The starting design was an 85-residue helical minibinder against a DUF956 family protein from Lactococcus sp. NH2-7C.

Target sequence: MELTAAASALIGAAVSGKLELGDEGFVFHYGKQNGGSSLFFAWSEIDKLELSISFRGRLKKIFAVFVRGNVFRFTSDEVSPILKLMRERIGSSKMIRARNLFSPFVIFGK

Starting design: QNEYEILLKALKKIAKKVAKKIVKIIKSFVKKVKKGGDKDKLEEKLYKKVYKILAKYAPGMSPAEQEIFFDILEDLFYELLKDMQ

Predicted structure:
Amino acid sequence: MELTAAASALIGAAVSGKLELGDEGFVFHYGKQNGGSSLFFAWSEIDKLELSISFRGRLKKIFAVFVRGNVFRFTSDEVSPILKLMRERIGSSKMIRARNLFSPFVIFGK
Amino acid sequence: QNEYEILLKALKKIAKKVAKKIVKIIKSFVKKVKKGGDKDKLEEKLYKKVYKILAKYAPGMSPAEQEIFFDILEDLFYELLKDMQ
């Protein structure tokens, strides 16, 4: 099953581009300026994927891919079909709900 | 319904103020690391400053309110980071 979707990557700065999901992995294509660039992520090399759920129970448009000790964050309006296909490729056990960024600072009243 | 909407607006107001403060602290941290500061010590100071800001507001919230507040704060924080140079 294949999917192409507009997306942005948070790699230092926010970079607009496209995700292309295929049989062996996915490619993030960015920049048409000066020849374009791409990043390839093999399904077999993905350690886990973190997805975010709002307090209302809705899937947020950001997710993180962990590969070879690195983390890559992507945003897309098409996050739902993207994550469904990624789940089919890497398996449900590698699909983890991300903790809130500020949860380590939780302070209960005294 | 009106009580819930009033609560959300109040939490969003606080979250917006807190997010701006935290982004300022992170900008300062990044600059100090780029100047060759001791990263481990700077990270400890960063954590303490962020904790101090959150400690001013979060204890007045119930656990359910904190969950909502942190969710809103995270969204606003990422929005502000995208606007950074």
């Amino acid at each position: 099953m294949e999917l192409t979707a507009a997306a942005s990557a948070l790699i230092g700065a926010a970079v607009s581009g496209k995700l292309e999901l295929g049989d062996e992995g996915f490619v993030f294509h960015y920049g048409k300026q000066n020849g374009g660039s791409s990043l390839f992520f093999a399904w077999s090399e993905i350690d886990k994927l973190e997805l975010s759920i709002s307090f209302r129970g809705r899937l947020k448009k950001i997710f993180a891919v962990f590969v070879r000790g690195n983390v890559f964050r992507f945003t897309s309006d098409e996050v739902s079909p993207i994550l469904k296909l990624m789940r089919e490729r890497i398996g449900s056990s590698k699909m983890i709900r991300a903790r809130n960024l500020f949860s380590p600072f939780v302070i209960f009243g005294k | 319904q009106n009580e819930y909407e009033i609560l959300l607006k109040a939490l969003k107001k606080i979250a917006k103020k807190v997010a701006k403060k935290i982004v300022k602290i992170i900008k300062s941290f990044v600059k100090k690391v780029k100047k060759g500061g001791d990263k481990d010590k700077l990270e400890e100071k960063l954590y303490k400053k962020v904790y101090k800001i959150l400690a001013k507001y979060a204890p007045g919230m119930s656990p359910a309110e904190q969950e909502i507040f942190f969710d809103i704060l995270e969204d606003l924080f990422y929005e502000l980071l995208k606007d950074m140079q």

All structures and binding effects were computed, and none was tested experimentally. Binder helix 3 lay along the target's loop residues Asn100 to Phe102, touched target Phe55, and formed salt bridges to target Lys60 through Asp71, Glu74 and Asp75. Helix 2 packed around target Phe105, while helix 1 reached target Phe55 and Phe102. Edits refer to the binder, and each mutant was compared with the working design, the best so far.

## Mutant 1

Glu74→Gln neutralized a residue that paired with target Lys60, packed along target Asn100 to Phe102 and hydrogen-bonded to the backbone of target Leu101. The edit was predicted to be harmful and was dropped. No reliable pose emerged. Because glutamine is similar in size, the lost charge was the likely cause.

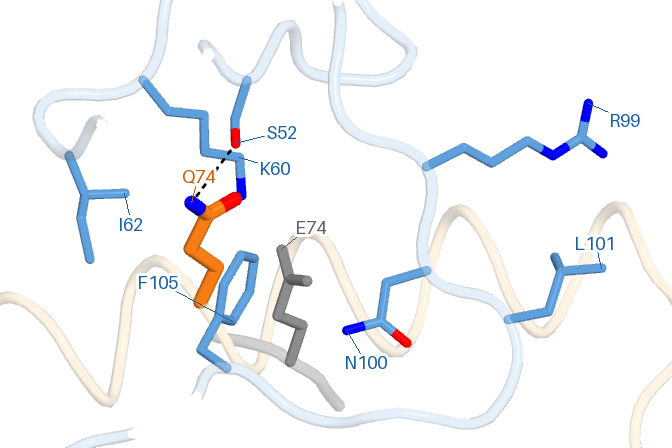
Glu74→Gln near target Lys60, Asn100 and Leu101, with the old side chain gray, the new one orange and target residues blue. Each close-up shows one of several predicted models, with close polar atoms joined by dashes; a bond that most other predictions lack is treated as absent in the text.

## Mutant 2

Gln66→Glu/Ile68→Thr/Glu74→Arg altered a hydrogen-bond partner of the target's Ile107 backbone, a contact with target Phe55 and the acid facing target Lys60. The mutant was inferior by the score and was discarded. Its placement was uncertain, possibly because arginine repelled the lysine, although the edits were not separated.

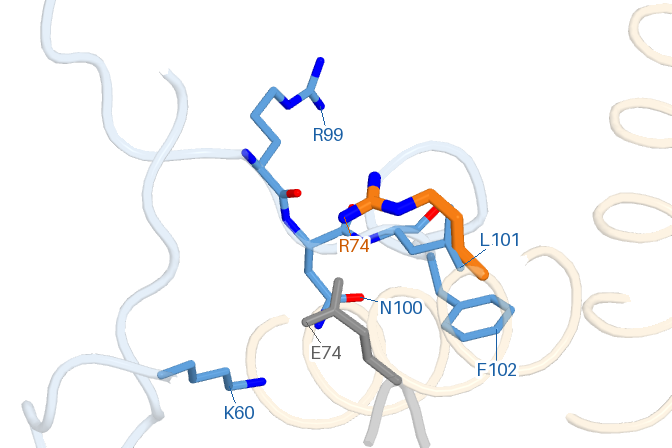
Glu74→Arg, overlaid on the earlier pose, near target Lys60 and Leu101.

## Mutant 3

Ile68→Met replaced a side chain resting on target Phe55. The edit was predicted to be harmless, though without benefit, and was not kept. Methionine preserved the contact, suggesting that either nonpolar shape fitted. New contacts elsewhere included a hydrogen bond from binder Tyr4 to target Arg56.

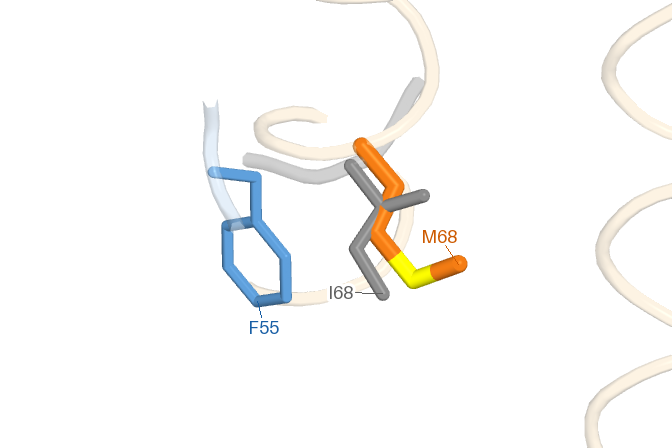
Ile68→Met beside target Phe55.

## Mutant 4

Val50→Ser changed a helix 2 residue packed against target Phe105. The modelled interaction got weaker, so valine stayed. The mutant could not be placed confidently; small, polar serine probably covered the aromatic ring poorly.

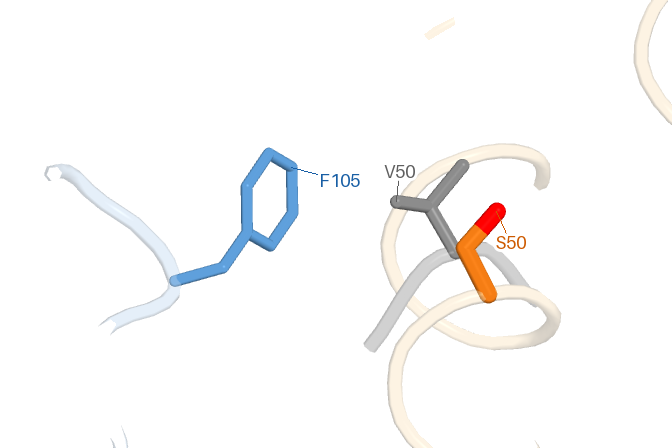
Val50→Ser, overlaid on the earlier pose, beside target Phe105.

## Mutant 5

Tyr47→Asn/Glu67→Tyr changed another neighbor of target Phe105 and a glutamate with no steady target contact. The pair was predicted to be harmful and was dropped. No dependable pose was found. Lost packing at position 47 was plausible, but an effect of Tyr67 could not be excluded.

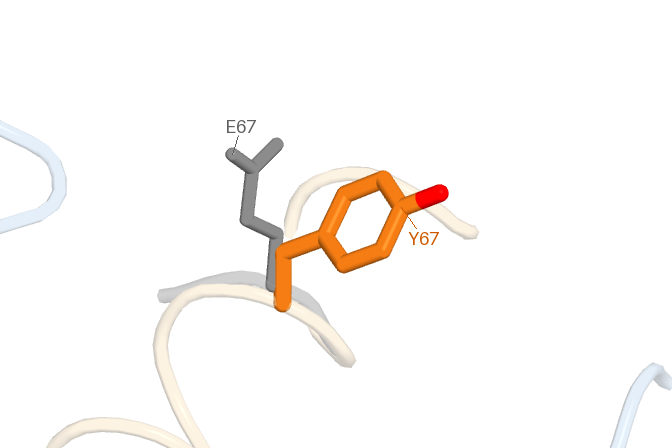
Glu67→Tyr, overlaid on the earlier pose, with no target residue close enough to draw.

## Mutant 6

In Val30→Asp/Phe77→Tyr/Lys82→Val, the valine had no consistent target contact, the phenylalanine packed on target Leu101 and Phe102, and the lysine grazed target Thr75. Superior by the score, this mutant became the working design.

Tyr77 retained the ring's contacts, Val82 met target Ser8, and Asp30 brushed target Gly12. Binder Phe70 gained target Phe108, while binder Pro59 and Gln66 lost target Ile107. Added packing may have helped, but no single edit could be credited.

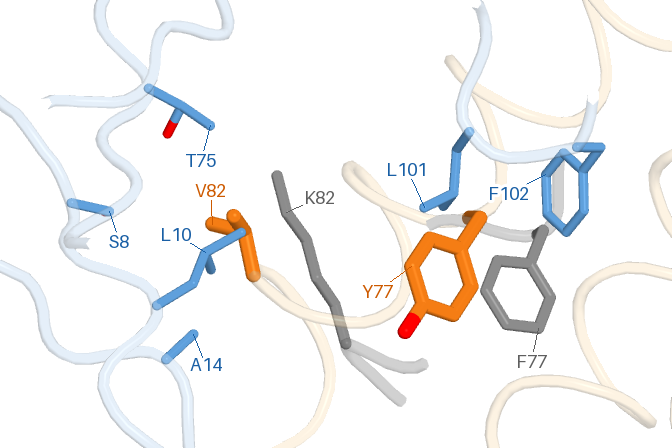
Phe77→Tyr/Lys82→Val near target Ser8, Thr75, Leu101 and Phe102.

## Mutant 7

Tyr51→Ala/Asp75→Gln removed a ring lying against target Phe105 and Phe108 and an acid paired with target Lys60. The modelled interaction got much weaker, and neither edit was kept. The pose was unresolved, which could have reflected lost nonpolar surface, lost charge or both.

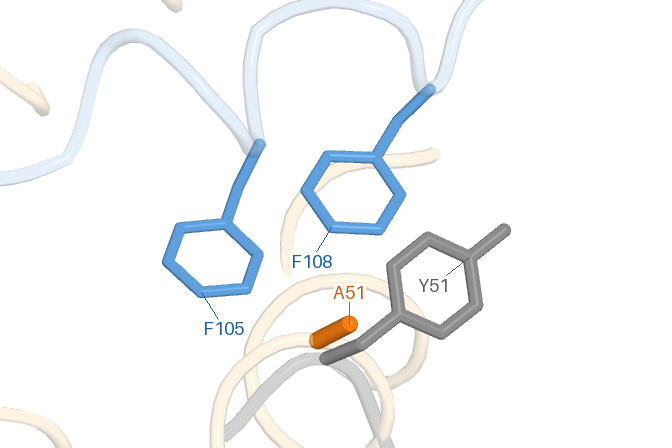
Tyr51→Ala, overlaid on the earlier pose, near target Phe105 and Phe108.

## Mutant 8

Tyr77→Asn/Leu81→Ile changed the residues covering target Leu101 and Phe102 and target Leu10, respectively. The mutant was far inferior by the score and was set aside. It had no reliable placement. Short, polar asparagine probably left the hydrophobic loop uncovered, though isoleucine's different branching may also have mattered.

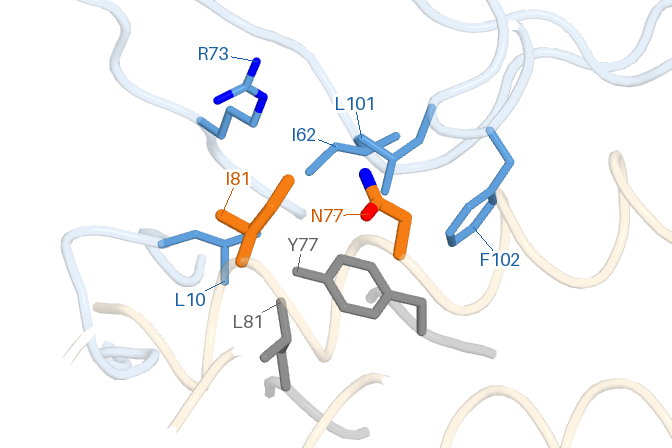
Tyr77→Asn/Leu81→Ile, overlaid on the earlier pose, near target Leu10, Leu101 and Phe102.

## Mutant 9

In Ala55→Arg/Phe70→Val/Asp75→Phe, the alanine had touched target Phe108 and the aspartate had paired with target Lys60. The phenylalanine had packed on target Phe102, Val106 and Phe108, with a backbone hydrogen bond to target Asn100. The combination was predicted to be very harmful and was dropped. No trustworthy pose resulted; crowding, reduced packing and the missing salt bridge were all possible causes.

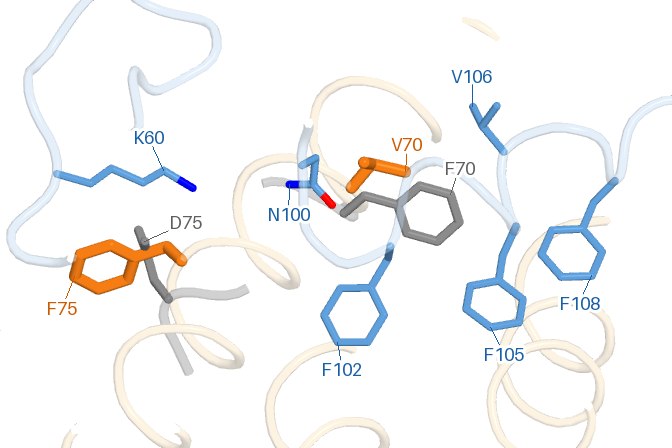
Phe70→Val/Asp75→Phe, overlaid on the earlier pose, near target Lys60, Phe102 and Val106.

## Mutant 10

Glu74→Arg, now alone, reversed the charge contacting target Lys60 and the target's Leu101 backbone. The modelled interaction got much weaker, and glutamate was retained. The binder's position was again uncertain. Together with the glutamine result, this suggested that the site needed an acid, which can both attract lysine and accept a hydrogen bond.

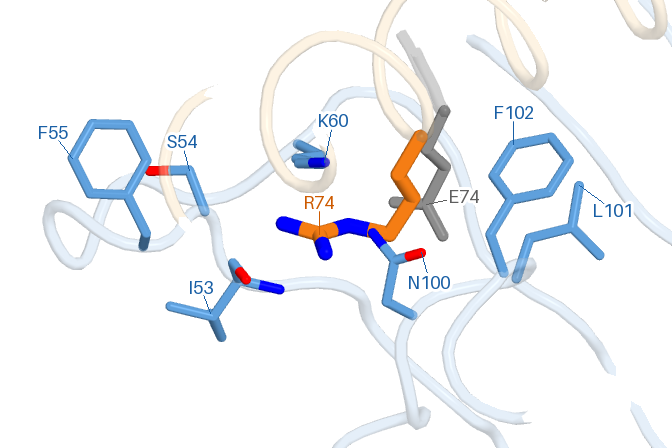
Glu74→Arg, overlaid on the earlier pose, near target Lys60, Asn100 and Leu101.

## Mutant 11

Tyr78→Lys/Leu81→Ile replaced a ring touching target Leu10, Ile62 and Leu101 and a leucine also touching target Leu10. Far inferior by the score, the mutant was discarded. No pose was convincing. A charge may have suited this nonpolar patch poorly, but Ile81, shared with mutant 8, remained another explanation.

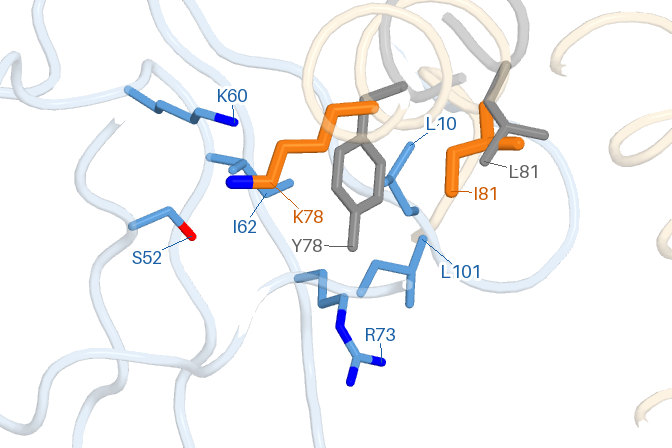
Tyr78→Lys/Leu81→Ile, overlaid on the earlier pose, near target Leu10, Ile62 and Leu101.

## Mutant 12

Tyr51→Arg exchanged the ring against target Phe105 and Phe108 for a long, charged side chain. The modelled interaction stayed about the same, and the working design was unchanged. Arginine still packed on target Phe105, suggesting that a long side chain could substitute for the ring. Binder Arg51 and Phe70 lacked the contacts with target Phe108, while binder Asp30 gained a hydrogen bond to the target's Ala13 backbone.

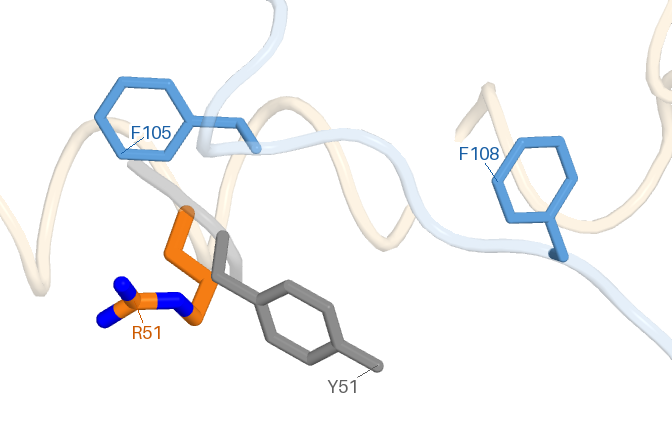
Tyr51→Arg near target Phe105 and Phe108.

## Mutant 13

Tyr78→Ile shortened the side chain contacting target Leu10, Ile62 and Leu101. The edit was predicted to be helpful and was carried forward.

Isoleucine packed on target Ile62 and Thr75. Binder Ile26 reached target Gly12, and binder Gln85 touched target Ser16 and hydrogen-bonded to target Ser8. Binder Phe70, Leu81 and Val82 lost target Phe108, Leu10 and Ser8, respectively. The compact, nonpolar side chain may have let the binder settle differently against the target's strands.

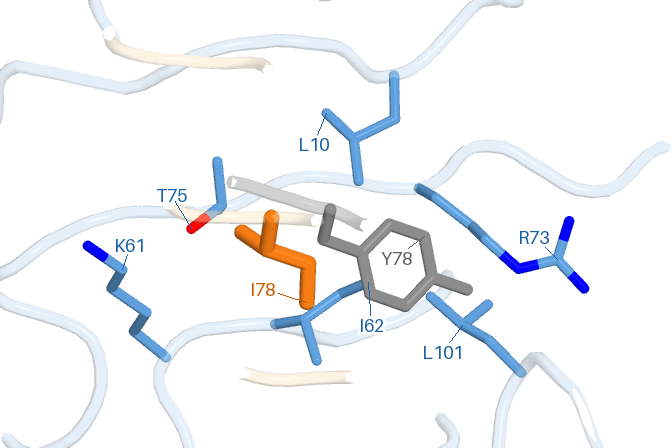
Tyr78→Ile near target Leu10, Ile62, Thr75 and Leu101.

## Mutant 14

Pro63→Asn/Phe70→Leu changed a proline with no steady target contact and a ring packed on target Phe102 and Val106. The modelled interaction got stronger, and both edits entered the working design.

Leu70 kept the backbone hydrogen bond to target Asn100 and packed on target Ser103 and Val106. Asn63 made no stable contact, and binder Ala55 lost target Phe108. The contacts did not clearly explain the gain, though they suggested that position 70 needed no aromatic ring.

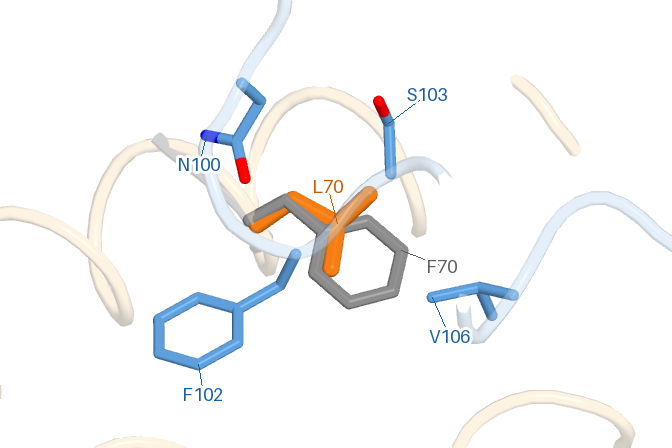
Phe70→Leu near target Asn100, Phe102, Ser103 and Val106.

## Mutant 15

Ala58→Glu/Leu73→Asn/Asp75→Tyr altered an alanine lacking steady target contact, a leucine on target Phe102 and an acid paired with target Lys60. The mutant was far inferior by the score and was dropped. Its pose was unreliable, plausibly because both hydrophobic packing and a salt bridge were removed.

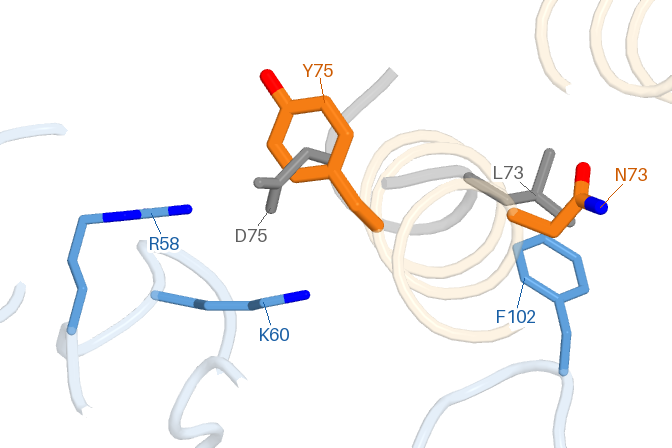
Leu73→Asn/Asp75→Tyr, overlaid on the earlier pose, near target Arg58, Lys60 and Phe102.

## Mutant 16

Ile26→Thr/Gln66→Leu changed a residue against target Gly12 and one only skimming target Val106. The pair was predicted to be helpful and was kept. Thr26 maintained its contact and Leu66 packed on target Val106, while binder Gln85 lost its hydrogen bond to target Ser8. Pairing leucine with valine offered a likely benefit, although neither edit was tested alone.

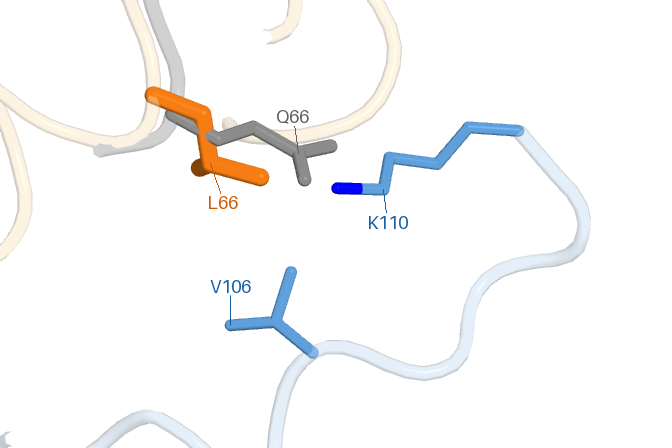
Gln66→Leu near target Val106 and Lys110.

## The final design and the target's preferences

Mutant 16 was the best design overall, combining the edits of mutants 6, 13, 14 and 16. It was far superior to the start by the score, with a confidently predicted interface.

Final design: QNEYEILLKALKKIAKKVAKKIVKITKSFDKKVKKGGDKDKLEEKLYKKVYKILAKYAPGMSNAELEIFLDILEDLYIELLVDMQ

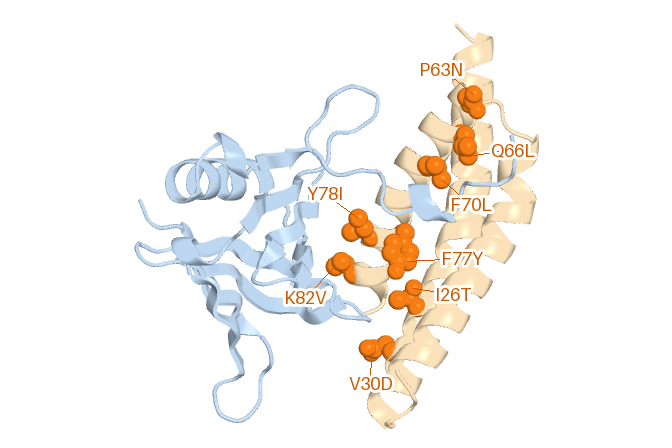
The final complex, with the target pale blue, the binder pale orange and side chains differing from the start as orange spheres.

The predictions favored acids around target Lys60, most clearly binder Glu74. Binder Asp71 and Asp75 also formed salt bridges there, and every mutant replacing Asp75 was far inferior, although each carried other edits.

They also favored hydrophobic cover from binder Ile22, Leu73 and Tyr77 over the target's Leu101–Phe102 loop, and from Tyr47, Val50, Tyr51 and Leu54 around target Phe105. Position 51 tolerated arginine, and position 68 accepted isoleucine or methionine against target Phe55. Aliphatic side chains suited the neighboring sites: isoleucine at 78 against target Ile62 and Thr75 and, less certainly, leucines at 66 and 70 against target Val106.

The predictions argued against neutralizing or reversing Glu74 and against placing serine at 50. On the evidence of combined edits only, they also disfavored asparagine at 47, 73 or 77, lysine at 78 and isoleucine at 81.